Designing a minibinder for the Ku domain

The target is the Ku domain of the non-homologous end joining protein Ku from Heliobacterium modesticaldum.

Target sequence: ISFGLVHIPIKLFAATEEKDVRFHLLHKECHNPIQYQKRCPYCDREVTPEEIVKGFEYDKGRYVIITQEELEGLAPEGSRSIDIQSFVALKEIDPIFFVKTYYLSPDQHGQKAYALLRNALRETDRLALARVILRTKEALVALRVYGKGLAMHTMLYPEEIRSMEPL

Starting binder: EERVRYSELSPEERRSYRSLALNYYLMKNNIDVYDSGLEGVGRVRLVREYREDGKDIYEFRFPSPEDPDYDIYVVIVFDDDYDVDVDVYEVRR

In silico complex, binder last:
């Protein structure tokens, strides 16, 4: 977490996961679950999960293969910085702007600073508006007190809300 | 687990504590935090650091942003469970 000259080492954890009622797809005749099979049309055969890699399309039909190690290392040092821009009253933020929630925990040597920030937000009934780079894109986020720690909500920029004018 | 004294922190970490002490005061008093925080941090000083009953205590002092005749003291008490208690008082220069 950064704000002016404040730097607090933290770790992010996704706070939510989708938990929906799931319907299983069954074969009409025998009522057994069906299985999806992944197939390479160029090789004209079924491929196993171990044969599948992730690619980023940088041009039509042209890909860069990205390993799991590269995905885990793609965050430059600055891409995990939460840059606090302002503090606002908790009630000023419309929930329509919230997208995804993460929990923050203090990292090495950050415990005291983390606790102080949490206490400051709690005692003033405020949240912090900040910017963070998640993977490849800058996101507007709100940091707020949650339980004994801090939560981060990703938010839409106001410009990302469509105009009601005809398109 | 290991308690790190303020003097053993990196310069960046020490600046973080000074900035947080200042910004706590600014937020409590509804003063614009962003602009004042950057300029004012250079005038924040740690005046005391000690331990009492297993708690770490930092005392910071800075010129009042609202009244040049006063200094602000921010006393931060860190509990073993990282609970925090903050006290603020003013002293005329």
């Amino acid at each position: 977490i950064s704000f002016g000259l404040v730097h607090i080492p933290i770790k992010l954890f996704a706070a939510t996961e989708e938990k929906d009622v799931r319907f299983h797809l069954l074969h009409k005749e025998c009522h057994n679950p069906i299985q999806y099979q992944k197939r390479c049309p160029y090789c004209d055969r079924e491929v196993t999960p171990e044969e599948i890699v992730k690619g980023f399309e940088y041009d039509k039909g042209r890909y860069v293969i990205i390993t799991q190690e590269e995905l885990e290392g793609l965050a430059p040092e600055g891409s995990r910085s939460i840059d606090i821009q302002s503090f606002v009253a908790l009630k000023e933020i419309d929930p329509i702007f919230f997208v995804k929630t993460y929990y923050l925990s203090p990292d090495q040597h950050g415990q005291k600073a983390y606790a102080l920030l949490r206490n400051a937000l709690r005692e003033t009934d405020r949240l912090a508006l900040a910017r963070v780079i998640l993977r490849t894109k800058e996101a507007l986020v709100a940091l707020r007190v949650y339980g004994k720690g801090l939560a981060m909500h990703t938010m839409l920029y106001p410009e990302e809300i469509r105009s009601m004018e005809p398109l | 687990e290991e308690r790190v004294r303020y003097s053993e922190l990196s310069p960046e970490e020490r600046r973080s504590y000074r900035s947080l002490a200042l910004n706590y005061y600014l937020m409590k008093n509804n003063i614009d935090v962003y602009d004042s925080g950057l300029e004012g941090v250079g005038r924040v000083r740690l005046v005391r650091e000690y331990r009492e009953d297993g708690k770490d205590i930092y005392e910071f002092r800075f010129p009042s942003p609202e009244d040049p005749d006063y200094d602000i003291y921010v006393v931060i008490v860190f509990d073993d469970d990282y609970d925090v208690d903050v006290d603020v008082y003013e002293v005329r220069r």

All structures and binding effects described here are computed predictions, not experimental measurements.

Design 1. Is predicted binding gained or reduced with M27→L + N30→D? In the parent, meaning the best design so far, binder M27 lies against target F87, T124 and R126, and binder N30 hydrogen-bonds to R126.

Result: Neither; it is about the same, and the starting binder remains the parent. L27 touches only F87, while D30 forms a salt bridge with R126. The new charge pair may offset leucine's shorter reach.

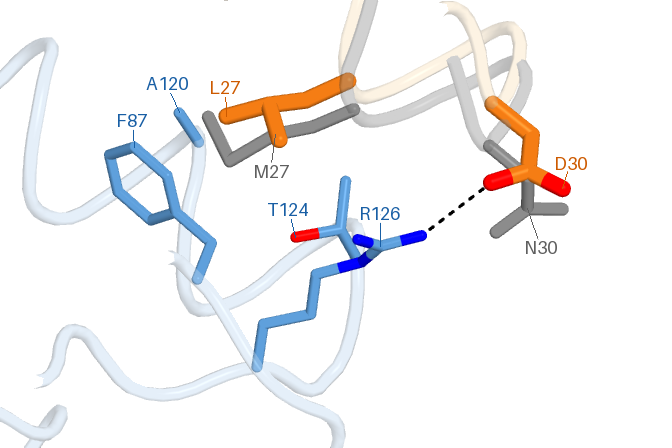
M27→L + N30→D beside target F87, A120, T124 and R126, with old side chains in gray, new ones in orange and target residues in blue. These views use one predicted model apiece and draw its polar contacts as dashes; only those that persist from model to model count as bonds in the text.

Design 2. Does M27→N + Y34→L compromise predicted binding relative to the parent? Binder M27, on the helix, meets target F87, T124 and R126, and binder loop residue Y34 rests on target Q85.

Result: Yes, it compromises it, and the changes are dropped. The model cannot place this binder reliably. A short, polar asparagine probably suits the surface around F87 poorly, though losing Y34 may also matter.

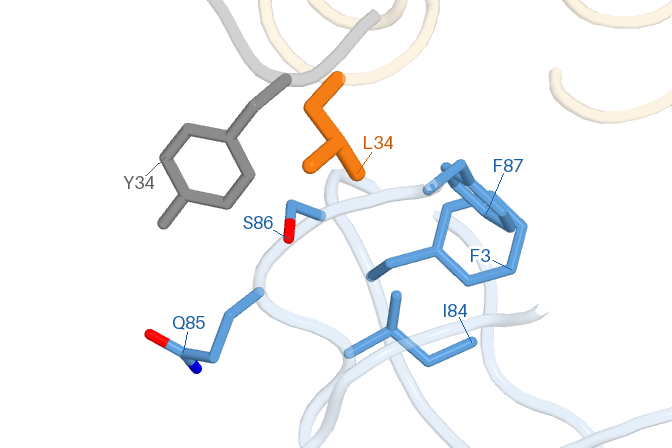
Y34→L beside target F3, I84, Q85, S86 and F87.

Design 3. In the computational model, does M27→N + V84→N tighten or loosen the complex? Binder M27 covers target F87, T124 and R126, while binder V84, on the fourth strand, touches target A115, L116 and N119.

Result: It loosens the modelled complex greatly, so the parent stays. No dependable binding arrangement emerges. Both changes put polar amides at hydrophobic contacts, where shedding their water is likely to be costly.

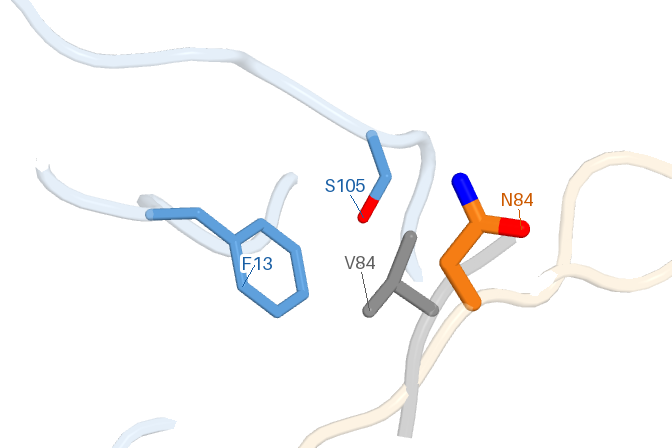
V84→N, with the parent overlaid on the new pose and target F13 and S105 drawn.

Design 4. Is binding expected to be gained or reduced with N23→W + Y82→G? Binder helix residue N23 touches target F3, and binder strand residue Y82 lies against target Q111 and K112.

Result: A gain is predicted, and this design becomes the parent. W23 spans target F3, F87, L117 and A120, whereas G82 only grazes target A115. Filling that hydrophobic patch is a plausible reason, although neither change is tested alone.

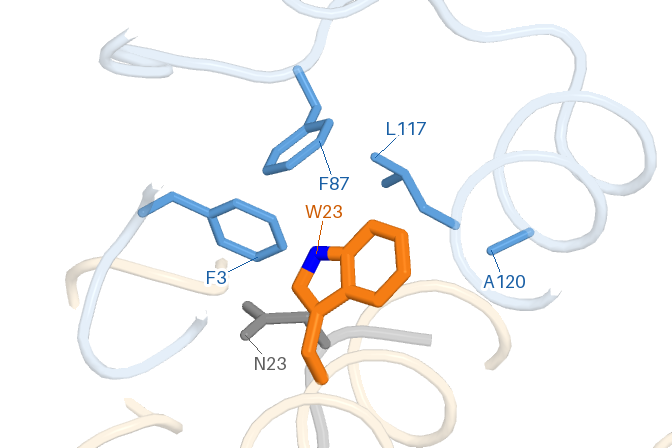
N23→W beside target F3, F87, L117 and A120.

Design 5. Does E12→Q + G82→Y compromise modelled binding? In this parent, binder E12 has no consistent partner, and binder G82 sits just within reach of target A115.

Result: No, it roughly matches the parent, which is retained. Q12 brushes target H7, and Y82 meets target P106 and Q111. Restoring the ring adds contacts without evident benefit, suggesting that the interface depends little on it.

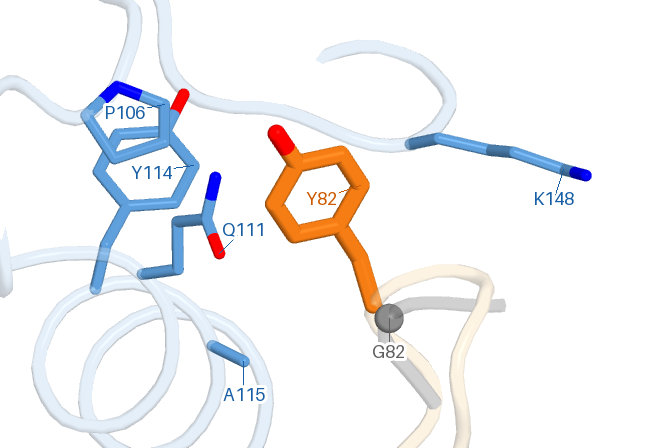
G82→Y beside target P106, Q111, Y114, A115 and K148.

Design 6. Does Y17→L + D83→N tighten or loosen the computed complex? Binder helix residue Y17 lies on target K112 and A113 and hydrogen-bonds to the backbone of target H109 and A113. Binder D83 grazes target K148.

Result: It tightens the computed complex slightly, and both changes carry forward. L17 still touches K112 and A113 without the hydrogen bonds, and N83 has no lasting contact. Nonpolar packing therefore seems sufficient at position 17, though either change could supply the gain.

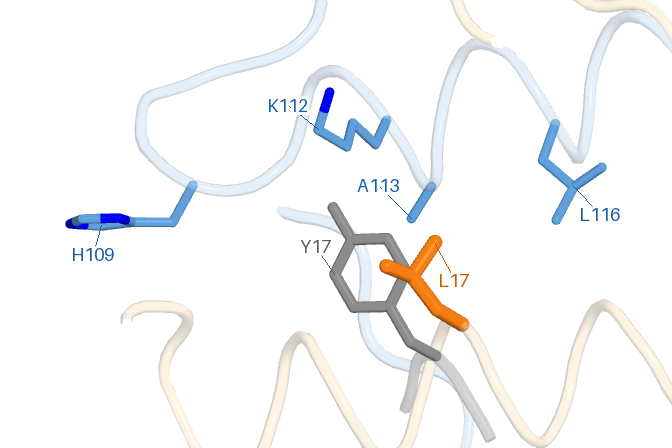
Y17→L beside target H109, K112, A113 and L116.

Design 7. Is predicted binding gained or reduced with V33→L + R43→K? Both positions lie in binder loops, and neither consistently touches the target in this parent.

Result: Neither; it is essentially unchanged, and the parent stays. L33 reaches target F87, K43 finds no regular partner, and binder E13 loses a hydrogen bond to target H109. Both swaps preserve side-chain character, which may explain the even outcome.

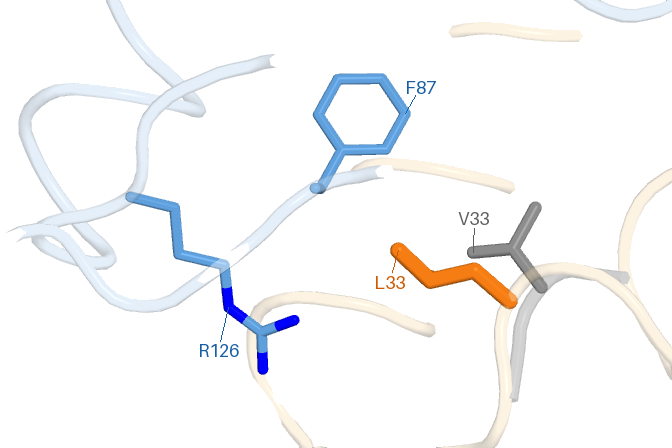
V33→L beside target F87 and R126.

Design 8. Does K28→G + V41→Y + F78→D compromise predicted binding? Binder K28 forms a salt bridge with target E123, binder V41 touches target L5, and binder F78 lies against target K112.

Result: Yes, severely, and the changes are discarded. The binder's placement is too uncertain to show new contacts. Glycine removes a charge pair and may destabilize the helix, tyrosine may crowd L5, and aspartate replaces an aromatic surface with a charge. Their effects cannot be separated.

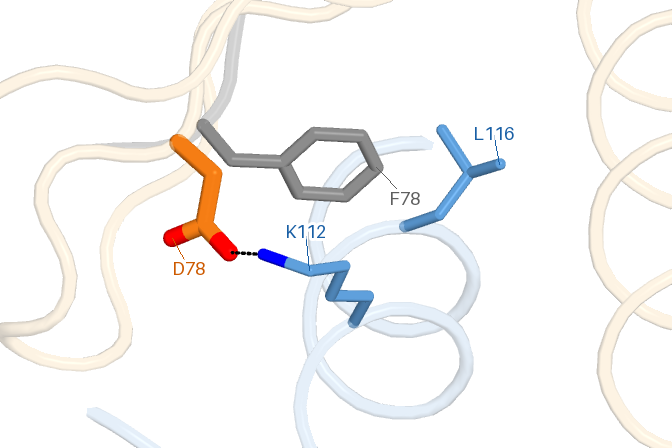
F78→D beside target K112 and L116.

Design 9. In the model, does Y24→R + V84→L tighten or loosen the complex? Binder Y24 rests on target A120 and E123, hydrogen-bonding to the latter. Binder V84 meets A115, L116 and N119 on the same target helix.

Result: It loosens the modelled complex greatly, and the parent stands. No trustworthy pose is found. Although arginine could in principle pair with E123, it may be a poor substitute for a ring over A120. Leucine may also fit badly in valine's space.

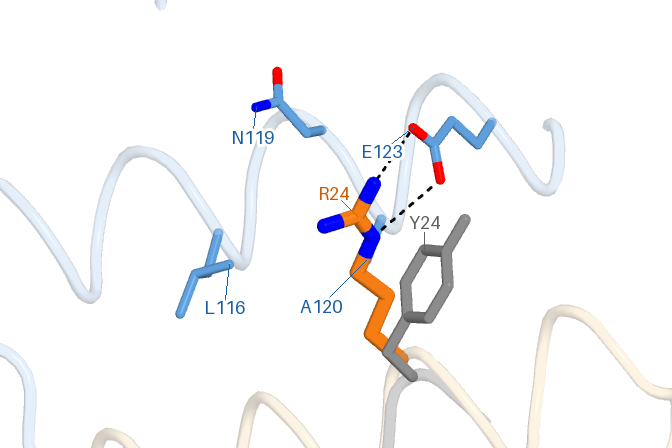
Y24→R beside target L116, N119, A120 and E123.

Design 10. Is computed binding gained or reduced with I57→V + G82→Y + V86→I? On the binder's strands, I57 has no regular target contact, G82 grazes target A115, and V86 only brushes target L116 and N119.

Result: Gained, slightly, making this the new parent. I86 settles against L116, while Y82 touches target Q111 and K112 and makes a backbone hydrogen bond to target R118. Since Y82 brings no evident gain in design 5, isoleucine's extra bulk is a reasonable but unproven explanation.

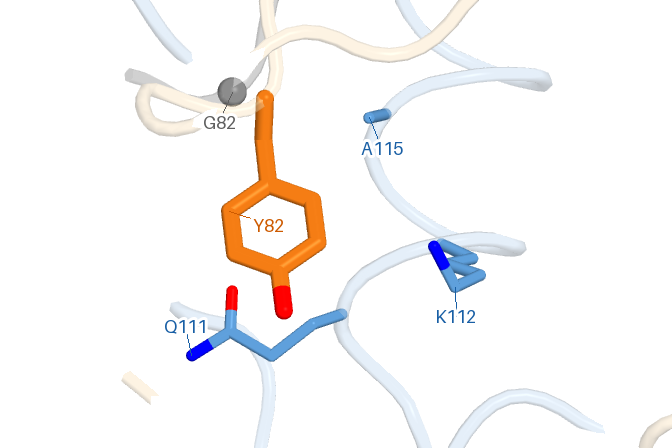
G82→Y beside target Q111, K112 and A115.

Design 11. Does W23→L + Y24→F compromise predicted binding relative to the parent? Binder W23 now touches only target F3. Binder Y24 lies on target A120 and E123, with a hydrogen bond to E123.

Result: No, it is a slight improvement, and both changes are kept. L23 meets target F87, and F24 retains the ring's packing without the hydrogen bond. Binder M27 gains contact with target A120 and T124 and a backbone hydrogen bond to target R126. The smaller side chains may let the helix seat more snugly there.

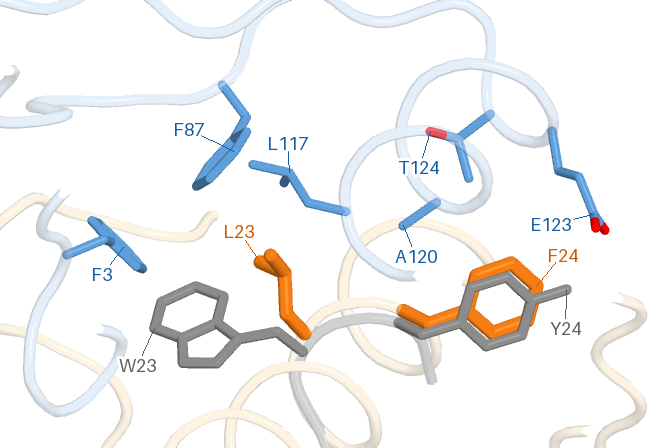
W23→L + Y24→F beside target F3, F87, L117, A120, E123 and T124.

Design 12. Does R3→F + E12→Q tighten or loosen the modelled complex? Binder R3, near the start of the chain, has no stable target partner, while binder E12 now touches target H7.

Result: Neither; the modelled complex holds about as well, so the parent remains. The binder's new F3 makes no lasting contact. Q12 still touches H7 and adds a hydrogen bond to the backbone of target L5, which may merely replace a bond to water.

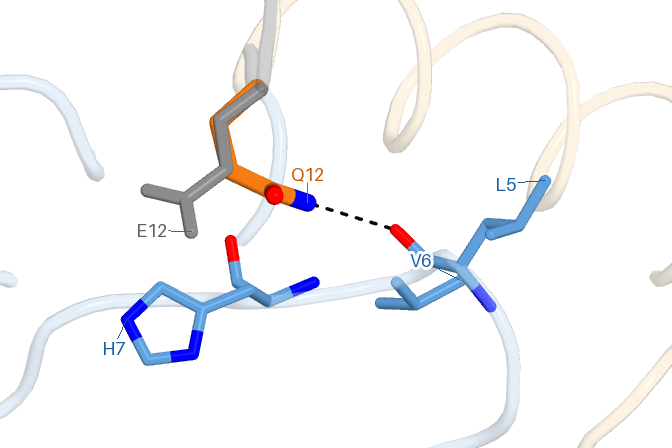
E12→Q beside target L5, V6 and H7.

Design 13. Is predicted binding gained or reduced with D35→Y + L38→Y? In the loop after the binder's helix, D35 shares a backbone-to-backbone hydrogen bond with target Q85, and L38 touches target F3.

Result: Reduced, slightly, and neither change is kept. Y35 lies on target Q85 and S86 without the backbone bond, and Y38 meets target F3 and G4. Binder V33 loses contact with target F3 and F87, suggesting that the bulky rings disturb the loop's fit.

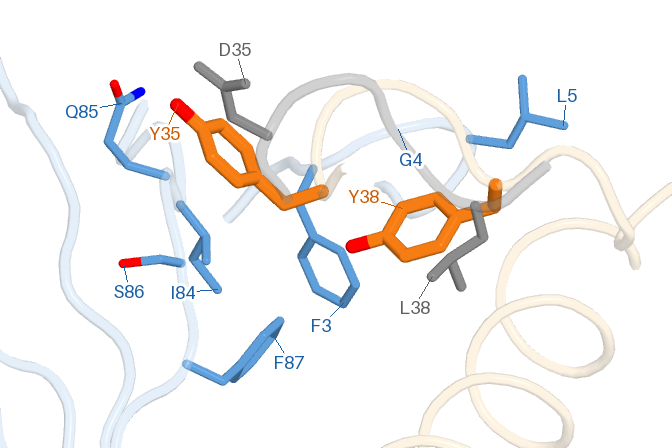
D35→Y + L38→Y beside target F3, G4, L5, I84, Q85, S86 and F87.

Design 14. Is V33→L + Y82→E expected to compromise binding? Binder V33 touches target F3 and F87. Binder Y82 lies against target Q111 and K112, with a backbone hydrogen bond to target R118.

Result: No, the prediction is about level with the parent, which stays. L33 keeps only F87, and E82 retains the backbone bond while forming a salt bridge with target K148. Position 82 appears able to trade ring packing for a charge pair.

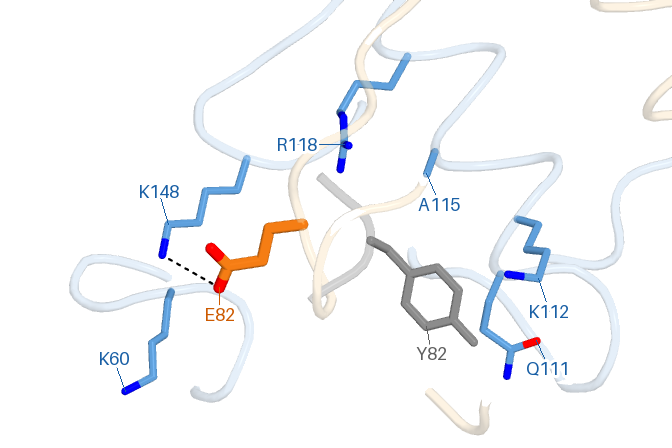
Y82→E beside target K60, Q111, K112, A115, R118 and K148.

Design 15. In the model, does D35→S + Y58→L tighten or loosen the complex? The backbone of binder D35 bonds to that of target Q85, and binder Y58, on the second strand, rests against target K112.

Result: It loosens the modelled complex, and the changes are dropped. Neither new residue holds a target contact, and the binder shifts, taking its S16 and L20 off target V6. D35, Y58 or both may help keep the binder aligned.

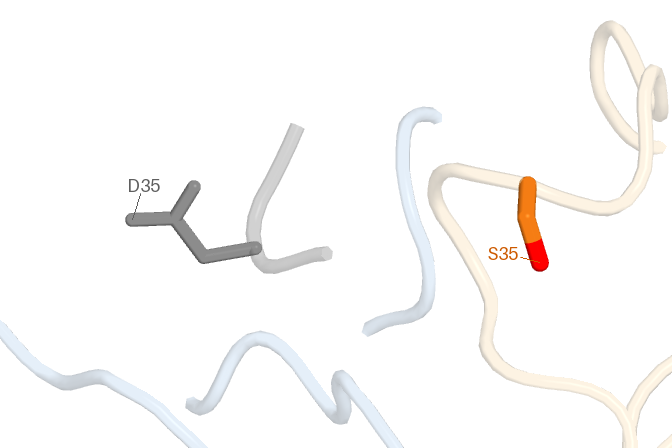
D35→S, with the parent overlaid on the new pose and no target residue near enough to draw.

Design 16. Does S16→Q + S19→T + F24→Y compromise predicted binding? Along the binder helix, S16 touches target V6 and hydrogen-bonds to the backbone of target H7, S19 grazes target L5 and V6, and F24 covers target A120 and E123.

Result: No, it about matches the parent, which is kept. Q16 adds contact with target A113, T19 meets target F3 and V6, and Y24 regains its hydrogen bond to E123. Losses elsewhere, including binder L20's contact with V6, may cancel these additions.

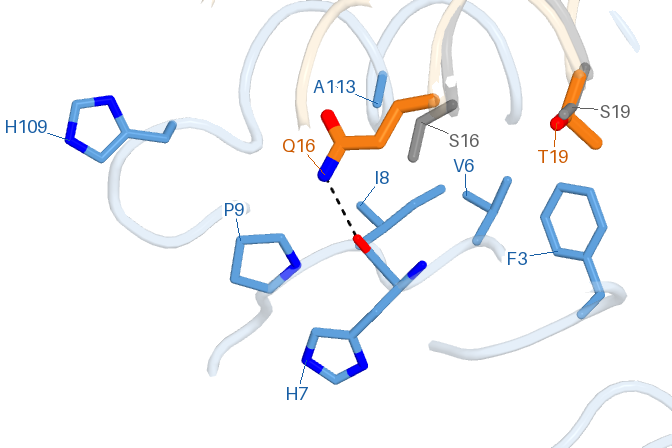
S16→Q + S19→T beside target F3, V6, H7, I8, P9, H109 and A113.

The best overall is design 11, which differs from the start by Y17→L + N23→L + Y24→F + I57→V + D83→N + V86→I. It is predicted to bind far better than the starting binder, with moderate confidence in the modelled interface.

Final binder: EERVRYSELSPEERRSLRSLALLFYLMKNNIDVYDSGLEGVGRVRLVREYREDGKDVYEFRFPSPEDPDYDIYVVIVFDDDYNVDIDVYEVRR

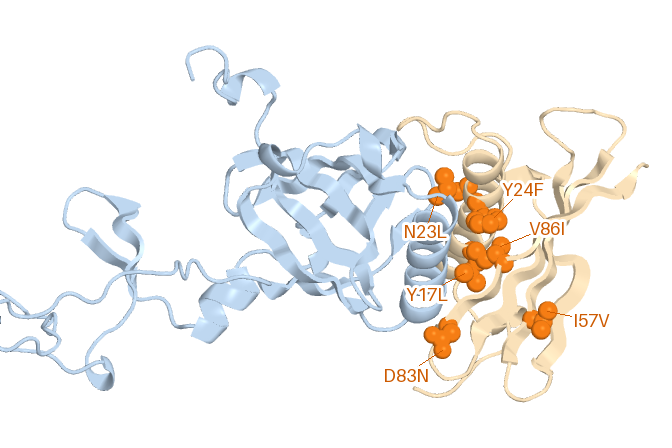
The whole final complex, with the target in pale blue, the binder in pale orange and side chains that differ from the start as orange spheres.

Against this target, the predictions favor a binder helix with a hydrophobic face. Binder L17 and L20 together cover target V6, K112, A113, L116 and L117. A nonpolar residue at binder position 23, an aromatic ring at 24 and methionine or leucine at 27 suit the patch around target F87 and A120. At the margins, binder S16, N30 and D35 hydrogen-bond to target H7, R126 and Q85, respectively. On the binder's strands, the favored arrangement has acidic D56 and aromatic Y58 and F78 around target K112, with branched, nonpolar V84 and I86 along target A115, L116 and N119. Binder position 82 accepts varied side chains, and positions 12 and 33 tolerate conservative swaps.

Because the changes come in groups, what to avoid is an inference. The predictions disfavor designs that put asparagine at binder position 27 or 84, replace the ring at 24 or 78 with a charge, remove the ring at 58, or crowd the loop at 35 and 38. They favor well-fitted hydrophobic packing, while an extra side-chain hydrogen bond or salt bridge brings little evident benefit.